Q: The target is a DUF6941 family protein from Solirubrobacterales, possibly just one domain of it: MNVDWVIPCRYVEVHDNLGSMIGAGIDTFWIPELPAPLQVMLAVRLSATGEELAPGIQHVLRTLVTDPHGEVVFEAQMEFEADAESSQAEWLNSMVMPTVVQFEASEAGTYQLEQSVDGNSQSIPLHVVEGAPE

The starting design is a 91-residue minibinder: MKRRIKRKVKKEELEKYLRELSEELSDVPADRRIRIRQRIRLGGKIPLNLRLIYEVPARQVLSQLEALKKVFGIEKGKVVEIEIEDEIEED

Backbone model:
């Protein structure tokens, strides 16, 4: 199973393996005063073969965020499997999965967010800036 | 003292669960790390059984759960089943 893309959003809601996204592509978070809590919603597109989505095949989507010094500030995993055999088993299957990242940002700088599934990963930067936009 | 709370919460009971958890967390130190395990069964074109495992400070537990409720569209009836286990770990 592969991570096709990871998109930070102001809001995401997943229905029927599809994402409804508002504010897709945000990459900069202006925080008036640090430390402060930061919450980021993500849309993650996964692609798989029908064999990979056969019932009983476990997959693990891991989310890792590191601060500008490389220290882990958030870690989560989502273990999942298909509940029933797909009628599209002979087709490459894809789905959008939501994730919610939440951590205390203690300093300004570039944080790294990594999404991985089955050893395949995508990494994106999250830029934290103290103050207000000019 | 370590405290473990295991609750199975149906979709219809999620708001009650969140209110009860809010009250229970009022006595927990804000920096206390809380481990959460959730089982969610999603319907759709590709039906999925999910198990989410994460750890957050107590002050962030409710906001994390509210955000997860939103991103999975729980209020819009696309979720077939929710089971929540929480564990409050005291150092």
């Amino acid at each position: 199973m592969n991570v096709d893309w990871v998109i930070p959003c102001r809001y995401v809601e997943v229905h029927d393996n599809l994402g409804s996204m508002i504010g897709a592509g945000i990459d900069t978070f202006w925080i008036p005063e640090l430390p402060a809590p930061l919450q980021v919603m993500l849309a993650v597109r996964l692609s798989a073969t029908g064999e990979e989505l056969a019932p009983g095949i476990q997959h693990v989507l891991r989310t890792l965020v590191t601060d500008p010094h490389g220290e882990v500030v958030f870690e989560a995993q989502m273990e999942f499997e298909a509940d029933a055999e797909s009628s599209q088993a002979e087709w490459l299957n894809s789905m959008v999965m939501p994730t919610v990242v939440q951590f205390e940002a203690s300093e300004a700088g570039t944080y790294q967010l990594e999404q991985s599934v089955d050893g395949n990963s995508q990494s994106i930067p999250l830029h934290v800036v103290e103050g207000a936009p000019e | 003292m370590k405290r473990r709370i295991k609750r199975k919460v149906k979709k219809e009971e999620l708001e009650k669960y969140l209110r009860e958890l809010s009250e229970e967390l009022s006595d927990v130190p804000a920096d206390r790390r809380i481990r959460i395990r959730q089982r969610i069964r999603l319907g759709g074109k590709i039906p999925l059984n999910l198990r989410l495992i994460y750890e957050v400070p107590a002050r962030q537990v409710l906001s994390q759960l509210e955000a997860l409720k939103k991103v999975f569209g729980i209020e819009k009836g696309k979720v077939v089943e929710i089971e929540i286990e929480d564990e409050i770990e005291e150092d």

How does it sit?

A: Its third strand pairs with the target strand running from Gln77 to Glu81, and the preceding loop reaches target Asp16, Asn17 and Met95. Its second helix lies across target Pro98, Val100 and Gln102. All structures and outcomes here are computed, not measured.

Q: Does p.Lys45Arg + p.Asn49Ser + p.Lys78Asp outperform the starting design?

A: Yes, it is predicted to, and it becomes the parent, the design that later changes build on. Binder Asp78 adds hydrogen bonds to target His15 and the Asp16 backbone. Loop residue Arg45 trades a bond to target Asn17 for one to the target's Ser94 backbone, while Ser49 keeps its bonds to target Glu81 and Asp83. The added bonds may explain the gain.

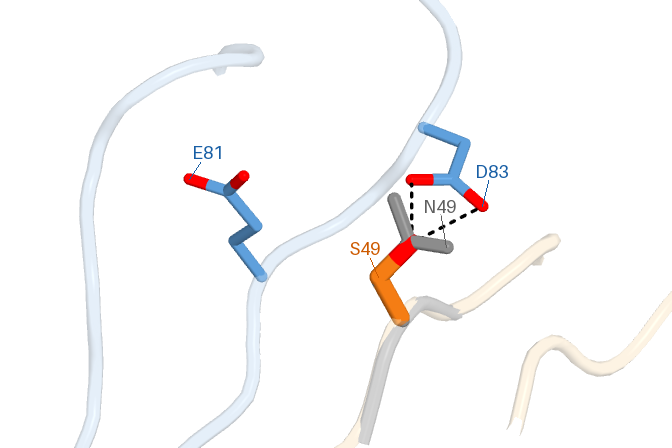
Close-up of p.Asn49Ser by target Glu81 and Asp83, with the old side chain gray, the new one orange and target residues blue. The close-ups each come from a single predicted structure, whose polar contacts are dashed; only those that persist from model to model count as bonds in the text.

Q: Is p.Ser49Arg + p.Arg59Glu + p.Ala67Ser harmful or helpful?

A: Neither, by prediction, so the parent stays. Binder Arg49 forms salt bridges with target Glu81 and Asp83, and Ser67 bonds to target Gln39. But Glu59, on the helix, turns attraction to target Glu104 into a meeting of like charges. These effects may cancel.

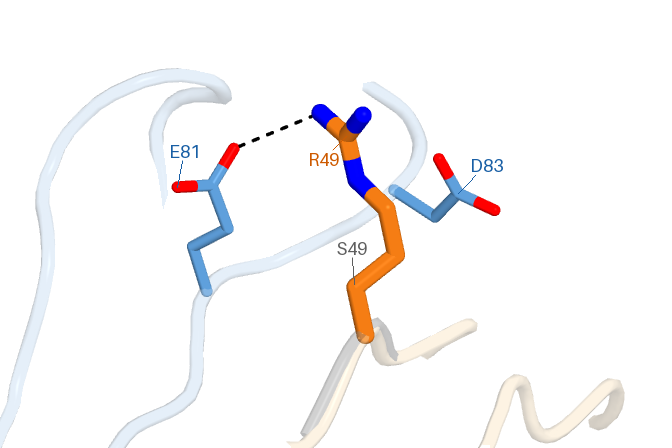
Close-up of p.Ser49Arg by target Glu81 and Asp83.

Q: What's the likely effect of p.Gly44Lys + p.Leu48Lys + p.Phe72Tyr?

A: A large predicted loss in binding. Binder position 48 gives up hydrophobic contact with target Met95 for salt bridges to target Asp83 and Glu85. Lys44 finds no lasting partner, and neighboring Arg45 loses its bonds. Tyr72 adds a bond to the target's Pro98 backbone, so the disturbed loop is the likelier cause.

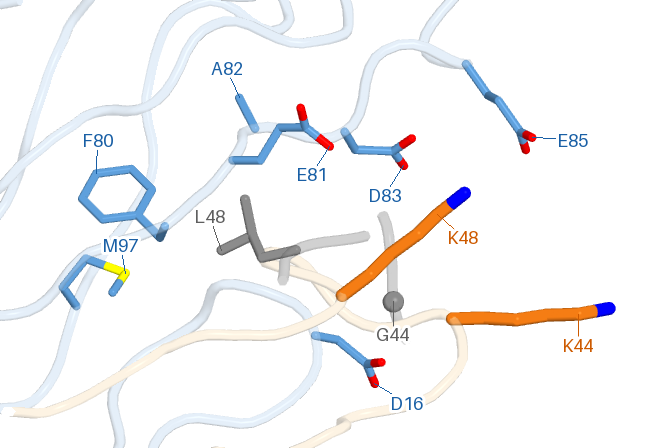
Close-up of p.Leu48Lys + p.Gly44Lys by target Asp16, Asp83, Glu85 and Met97.

Q: How does p.Gly44Val + p.Pro47Arg + p.Ser63Asn change affinity?

A: It is expected to lower it sharply. Binder Val44 touches target Asp16 and Arg47 pairs with target Glu85, but Ile46, between them, comes away from target Asn17 and Met95. On the helix, Asn63 loses the bonds to target Gln39 and Gln102. The loop may need glycine's flexibility, though that isn't isolated.

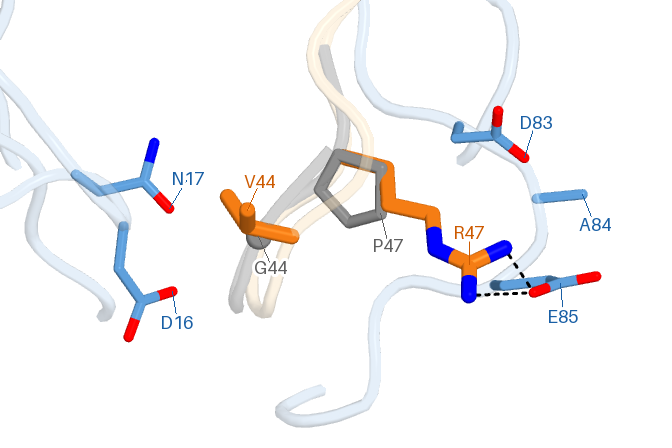
Close-up of p.Pro47Arg + p.Gly44Val by target Asp16, Asn17, Asp83 and Glu85.

Q: Does p.Leu50Lys + p.Val56Met + p.Leu68Phe bring a gain in affinity?

A: No, predicted affinity falls. Binder Lys50 still lies against target Met78, Phe80 and Met97, putting a charge in a greasy patch, which is probably costly. Phe68 loses the leucine's contact with target Val100, and Met56 stays peripheral.

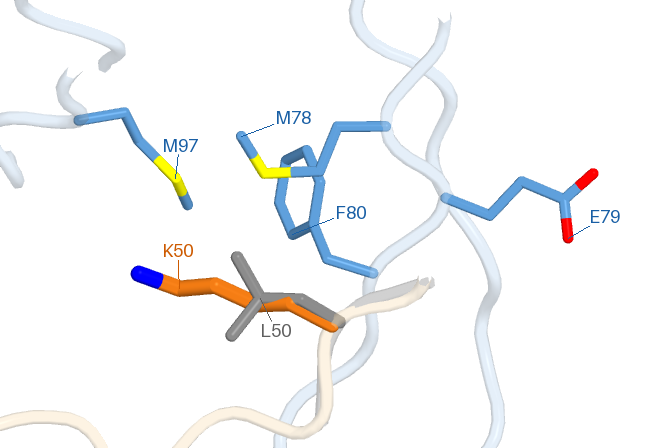
Close-up of p.Leu50Lys by target Met78, Phe80 and Met97.

Q: Give me a call on p.Arg59Phe + p.Val71Ala + p.Phe72Tyr: keep, cut or indifferent?

A: Indifferent; modelled binding is flat. The smaller binder Ala71 loses target Val12, Met41 and Val100 but retains Pro98 and the backbone pairing with target Val14. Phe59 swaps its salt bridge for contact with target Pro37, and Tyr72 stays against target Pro98. The contacts don't explain why shrinking the valine shows no net cost.

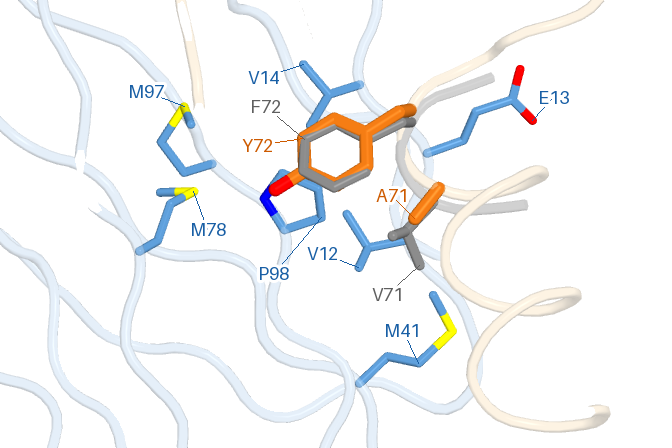
Close-up of p.Val71Ala + p.Phe72Tyr by target Val12, Val14, Met41 and Pro98.

Q: Would p.Leu52Ile + p.Gln60Arg outperform the parent?

A: No, it is predicted to be on par. Binder Ile52 meets target Met78 as leucine does. Arg60 exchanges a hydrogen bond to target Gln102 for contact with target Pro37 and a salt bridge to Glu104, apparently an even trade.

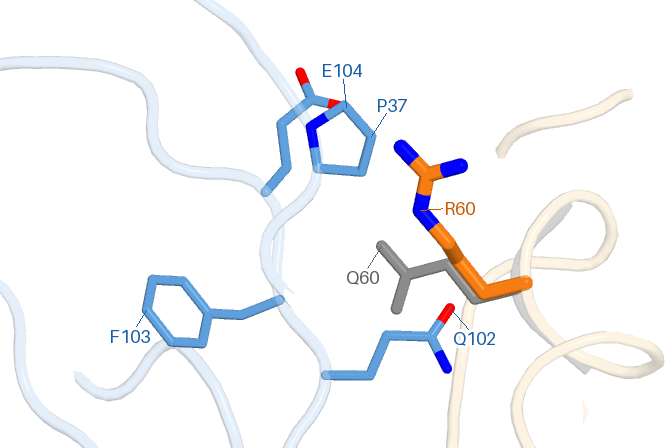
Close-up of p.Gln60Arg by target Pro37, Gln102 and Glu104.

Q: Does p.Arg45Tyr + p.Pro47Leu + p.Ala67Arg help or harm?

A: It harms predicted binding greatly. The binder can't be placed reliably, so there are no new contacts to interpret. The changes affect the loop that meets target Asp16, Asp83 and Ser94, and put a long, charged side chain where alanine touches target Val100. Crowding at either site is plausible.

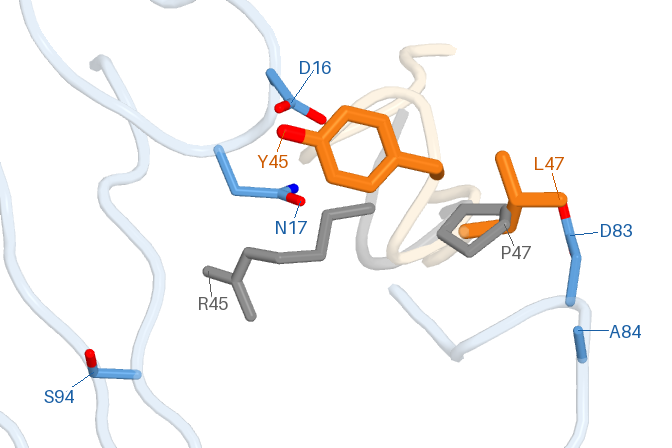
Close-up of p.Pro47Leu + p.Arg45Tyr, laid onto the parent's pose, by target Asp16, Asp83 and Ser94.

Q: What should we expect from p.Leu52Tyr + p.Lys70Leu + p.Asp78Val?

A: Likely no real change in predicted binding. Binder Tyr52 spreads beyond target Met78 onto Ala76 and Gln77. Leu70 only grazes target Tyr11, and Val78 loses the bonds to target His15 and Asp16. Broader strand contact may offset those losses.

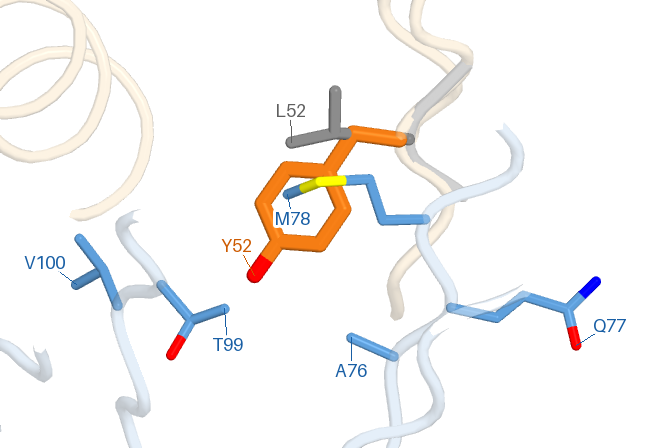
Close-up of p.Leu52Tyr by target Ala76, Gln77 and Met78.

Q: What does p.Pro47Ala + p.Glu55Arg do to affinity?

A: Computed affinity is about unchanged. Binder Ala47 keeps the backbone bond to target Asp83, which evidently needs no proline ring. Position 55 hardly reaches target Glu75 with either charge.

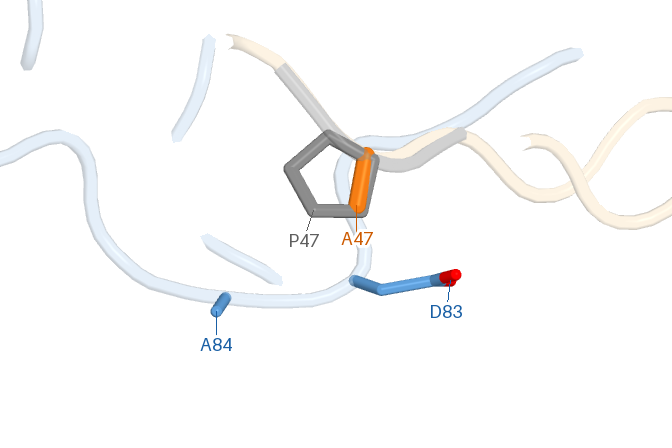
Close-up of p.Pro47Ala by target Asp83 and Ala84.

Q: Are p.Arg51Asn + p.Arg59His gain-of-affinity changes?

A: No, predicted affinity holds steady. Binder Asn51 replaces the salt bridge to target Glu79 with a hydrogen bond and preserves the strand pairing. His59 loses the bridge to target Glu104. Neither bridge seems essential, perhaps because water competes for such charges.

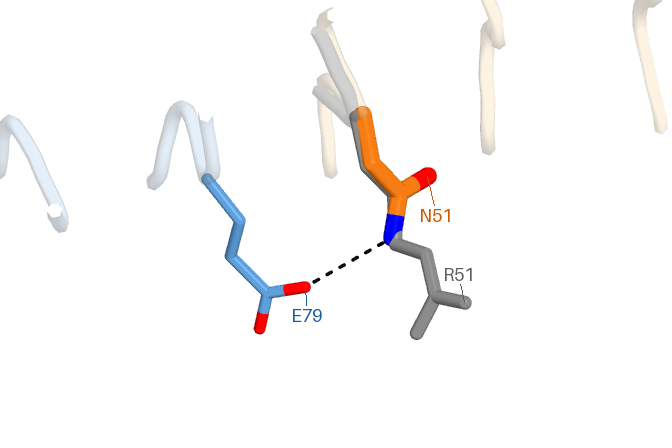
Close-up of p.Arg51Asn by target Glu79.

Q: Keep, cut or indifferent on p.Ser49Asn + p.Tyr54Leu + p.Asp86Leu?

A: Keep; predicted binding improves, making this the parent. Binder Leu54 reaches target Phe74 as well as Ala76, extending the strand's hydrophobic contact. The restored Asn49 keeps its backbone pairing with target Glu81, and Arg41 regains a salt bridge to target Asp83, lost in the first round. Leu86 has no stable target contact. Leu54 is a plausible contributor, but isn't tested alone.

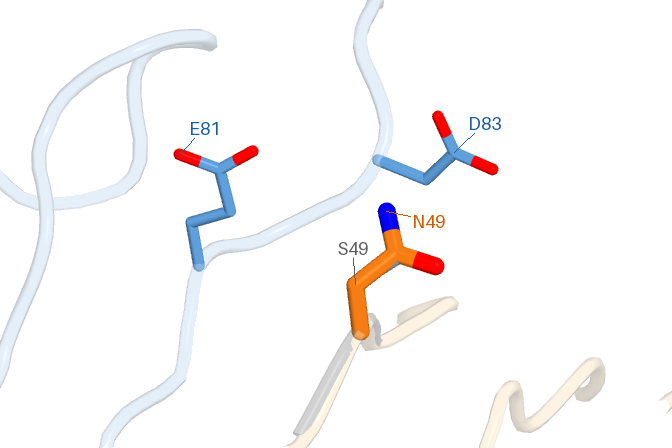
Close-up of p.Ser49Asn by target Glu81 and Asp83.

Q: Is it correct that p.Val56Ile + p.Gln64Tyr outperforms this parent?

A: Correct, as modelled, and it takes over as parent. Binder Tyr64 retains glutamine's bond to the target's Val100 backbone while its ring covers target Phe74, Val100 and Gln102. Ile56 only brushes target Phe74, so the tyrosine's wider coverage is the likelier explanation.

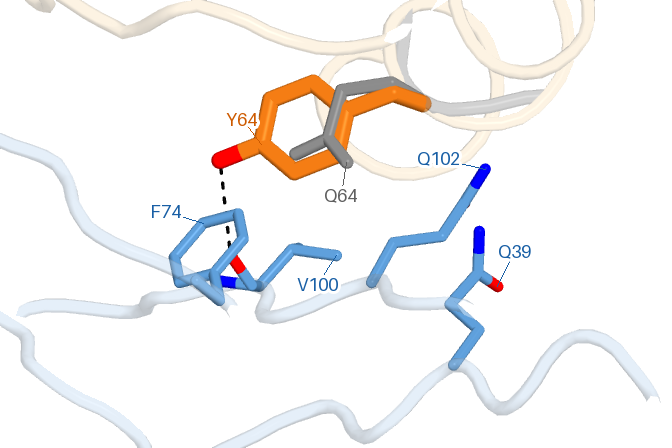
Close-up of p.Gln64Tyr by target Phe74, Val100 and Gln102.

Q: Is p.Arg41Gln + p.Ile53Met + p.Lys70Pro helpful or harmful?

A: Harmful, according to the prediction. Binder Gln41 loses the bridge to target Asp83, while Met53 preserves pairing with target Gln77. Pro70 keeps target Tyr11 but loses Met41. Proline can distort a helix, which might explain why binder Tyr64 also loses its hydrogen bond and its contact with target Phe74.

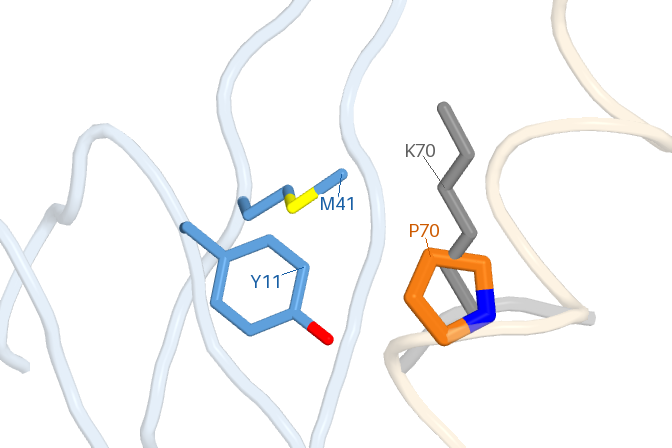
Close-up of p.Lys70Pro by target Tyr11 and Met41.

Q: What's the likely effect of p.Asn49Ala + p.Leu50Phe + p.Leu54Ile?

A: A predicted loss in binding. Binder Ala49 cannot make the side-chain bond to target Asp83. Phe50 touches target Met78 and Phe80 but misses Met97, suggesting that the ring fits less well than leucine. Ile54 keeps target Phe74 and Ala76.

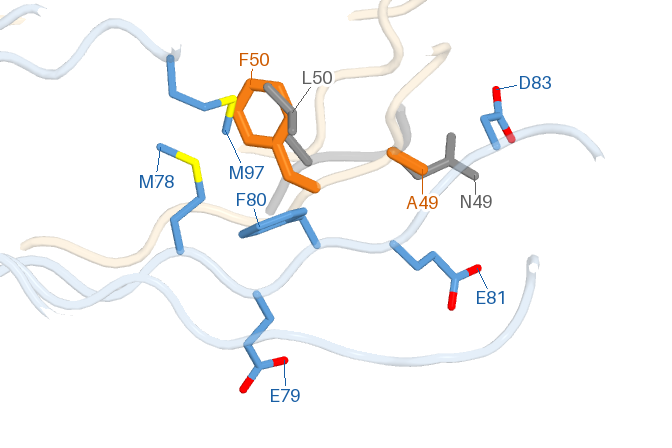
Close-up of p.Asn49Ala + p.Leu50Phe by target Met78, Phe80, Asp83 and Met97.

Q: How does p.Leu52Ile + p.Gln60Tyr + p.Tyr64Leu affect affinity?

A: It leaves predicted affinity about the same, so the parent stays. Binder Leu64 retains only target Val100, but Tyr60 lies across target Pro37, Gln102 and Glu104 and bonds to the glutamate. One ring may compensate for the other. Ile52 again meets target Met78.

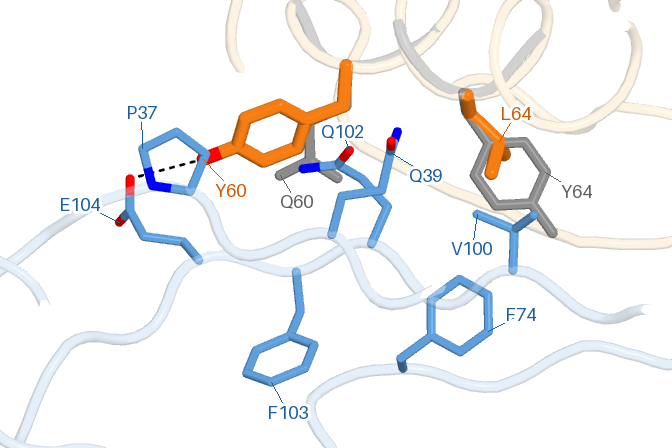
Close-up of p.Gln60Tyr + p.Tyr64Leu by target Pro37, Val100, Gln102 and Glu104.

Q: Which design is best overall?

A: The one carrying p.Lys45Arg + p.Tyr54Leu + p.Val56Ile + p.Gln64Tyr + p.Lys78Asp + p.Asp86Leu. It is predicted to bind far better than the start, with a confidently modelled interface: MKRRIKRKVKKEELEKYLRELSEELSDVPADRRIRIRQRIRLGGRIPLNLRLILEIPARQVLSYLEALKKVFGIEKGDVVEIEIELEIEED

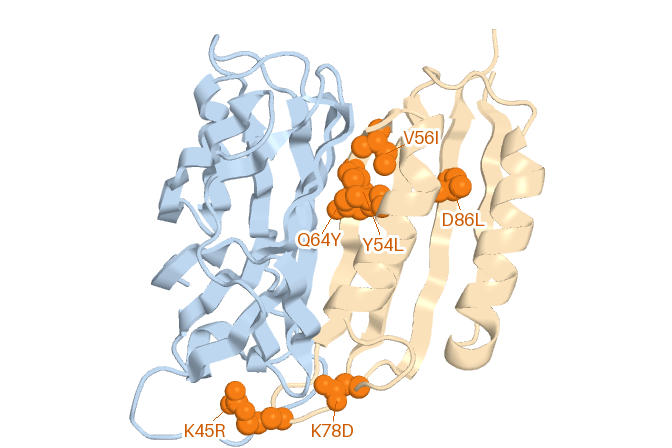
The final complex, with the target pale blue, the binder pale orange and side chains differing from the start as orange spheres.

Q: What does this target want from a binder?

A: The predictions favor a strand whose backbone pairs with target Gln77, Glu79 and Glu81 through binder positions 53, 51 and 49. The intervening side chains should be hydrophobic: Leu48 against target Met95, Leu50 against target Met78, Phe80 and Met97, and Leu54 against target Phe74 and Ala76. Position 52 tolerates leucine, isoleucine or tyrosine, and a polar residue at 49 suits target Asp83.

On the helix, they favor covering target Val100 and Gln102 with Tyr64, or possibly Tyr60 paired with Leu64, while retaining Ala67 and Leu68. In the loop, they favor Gly44, Arg45 and Ile46, with proline or alanine at 47.

Avoid lysine at 48 or 50, phenylalanine at 50, bulky replacements at 44 or 47, and proline at 70, remembering that each appears only alongside other changes. Extra salt bridges seem a poor substitute for hydrophobic fit and an undisturbed backbone.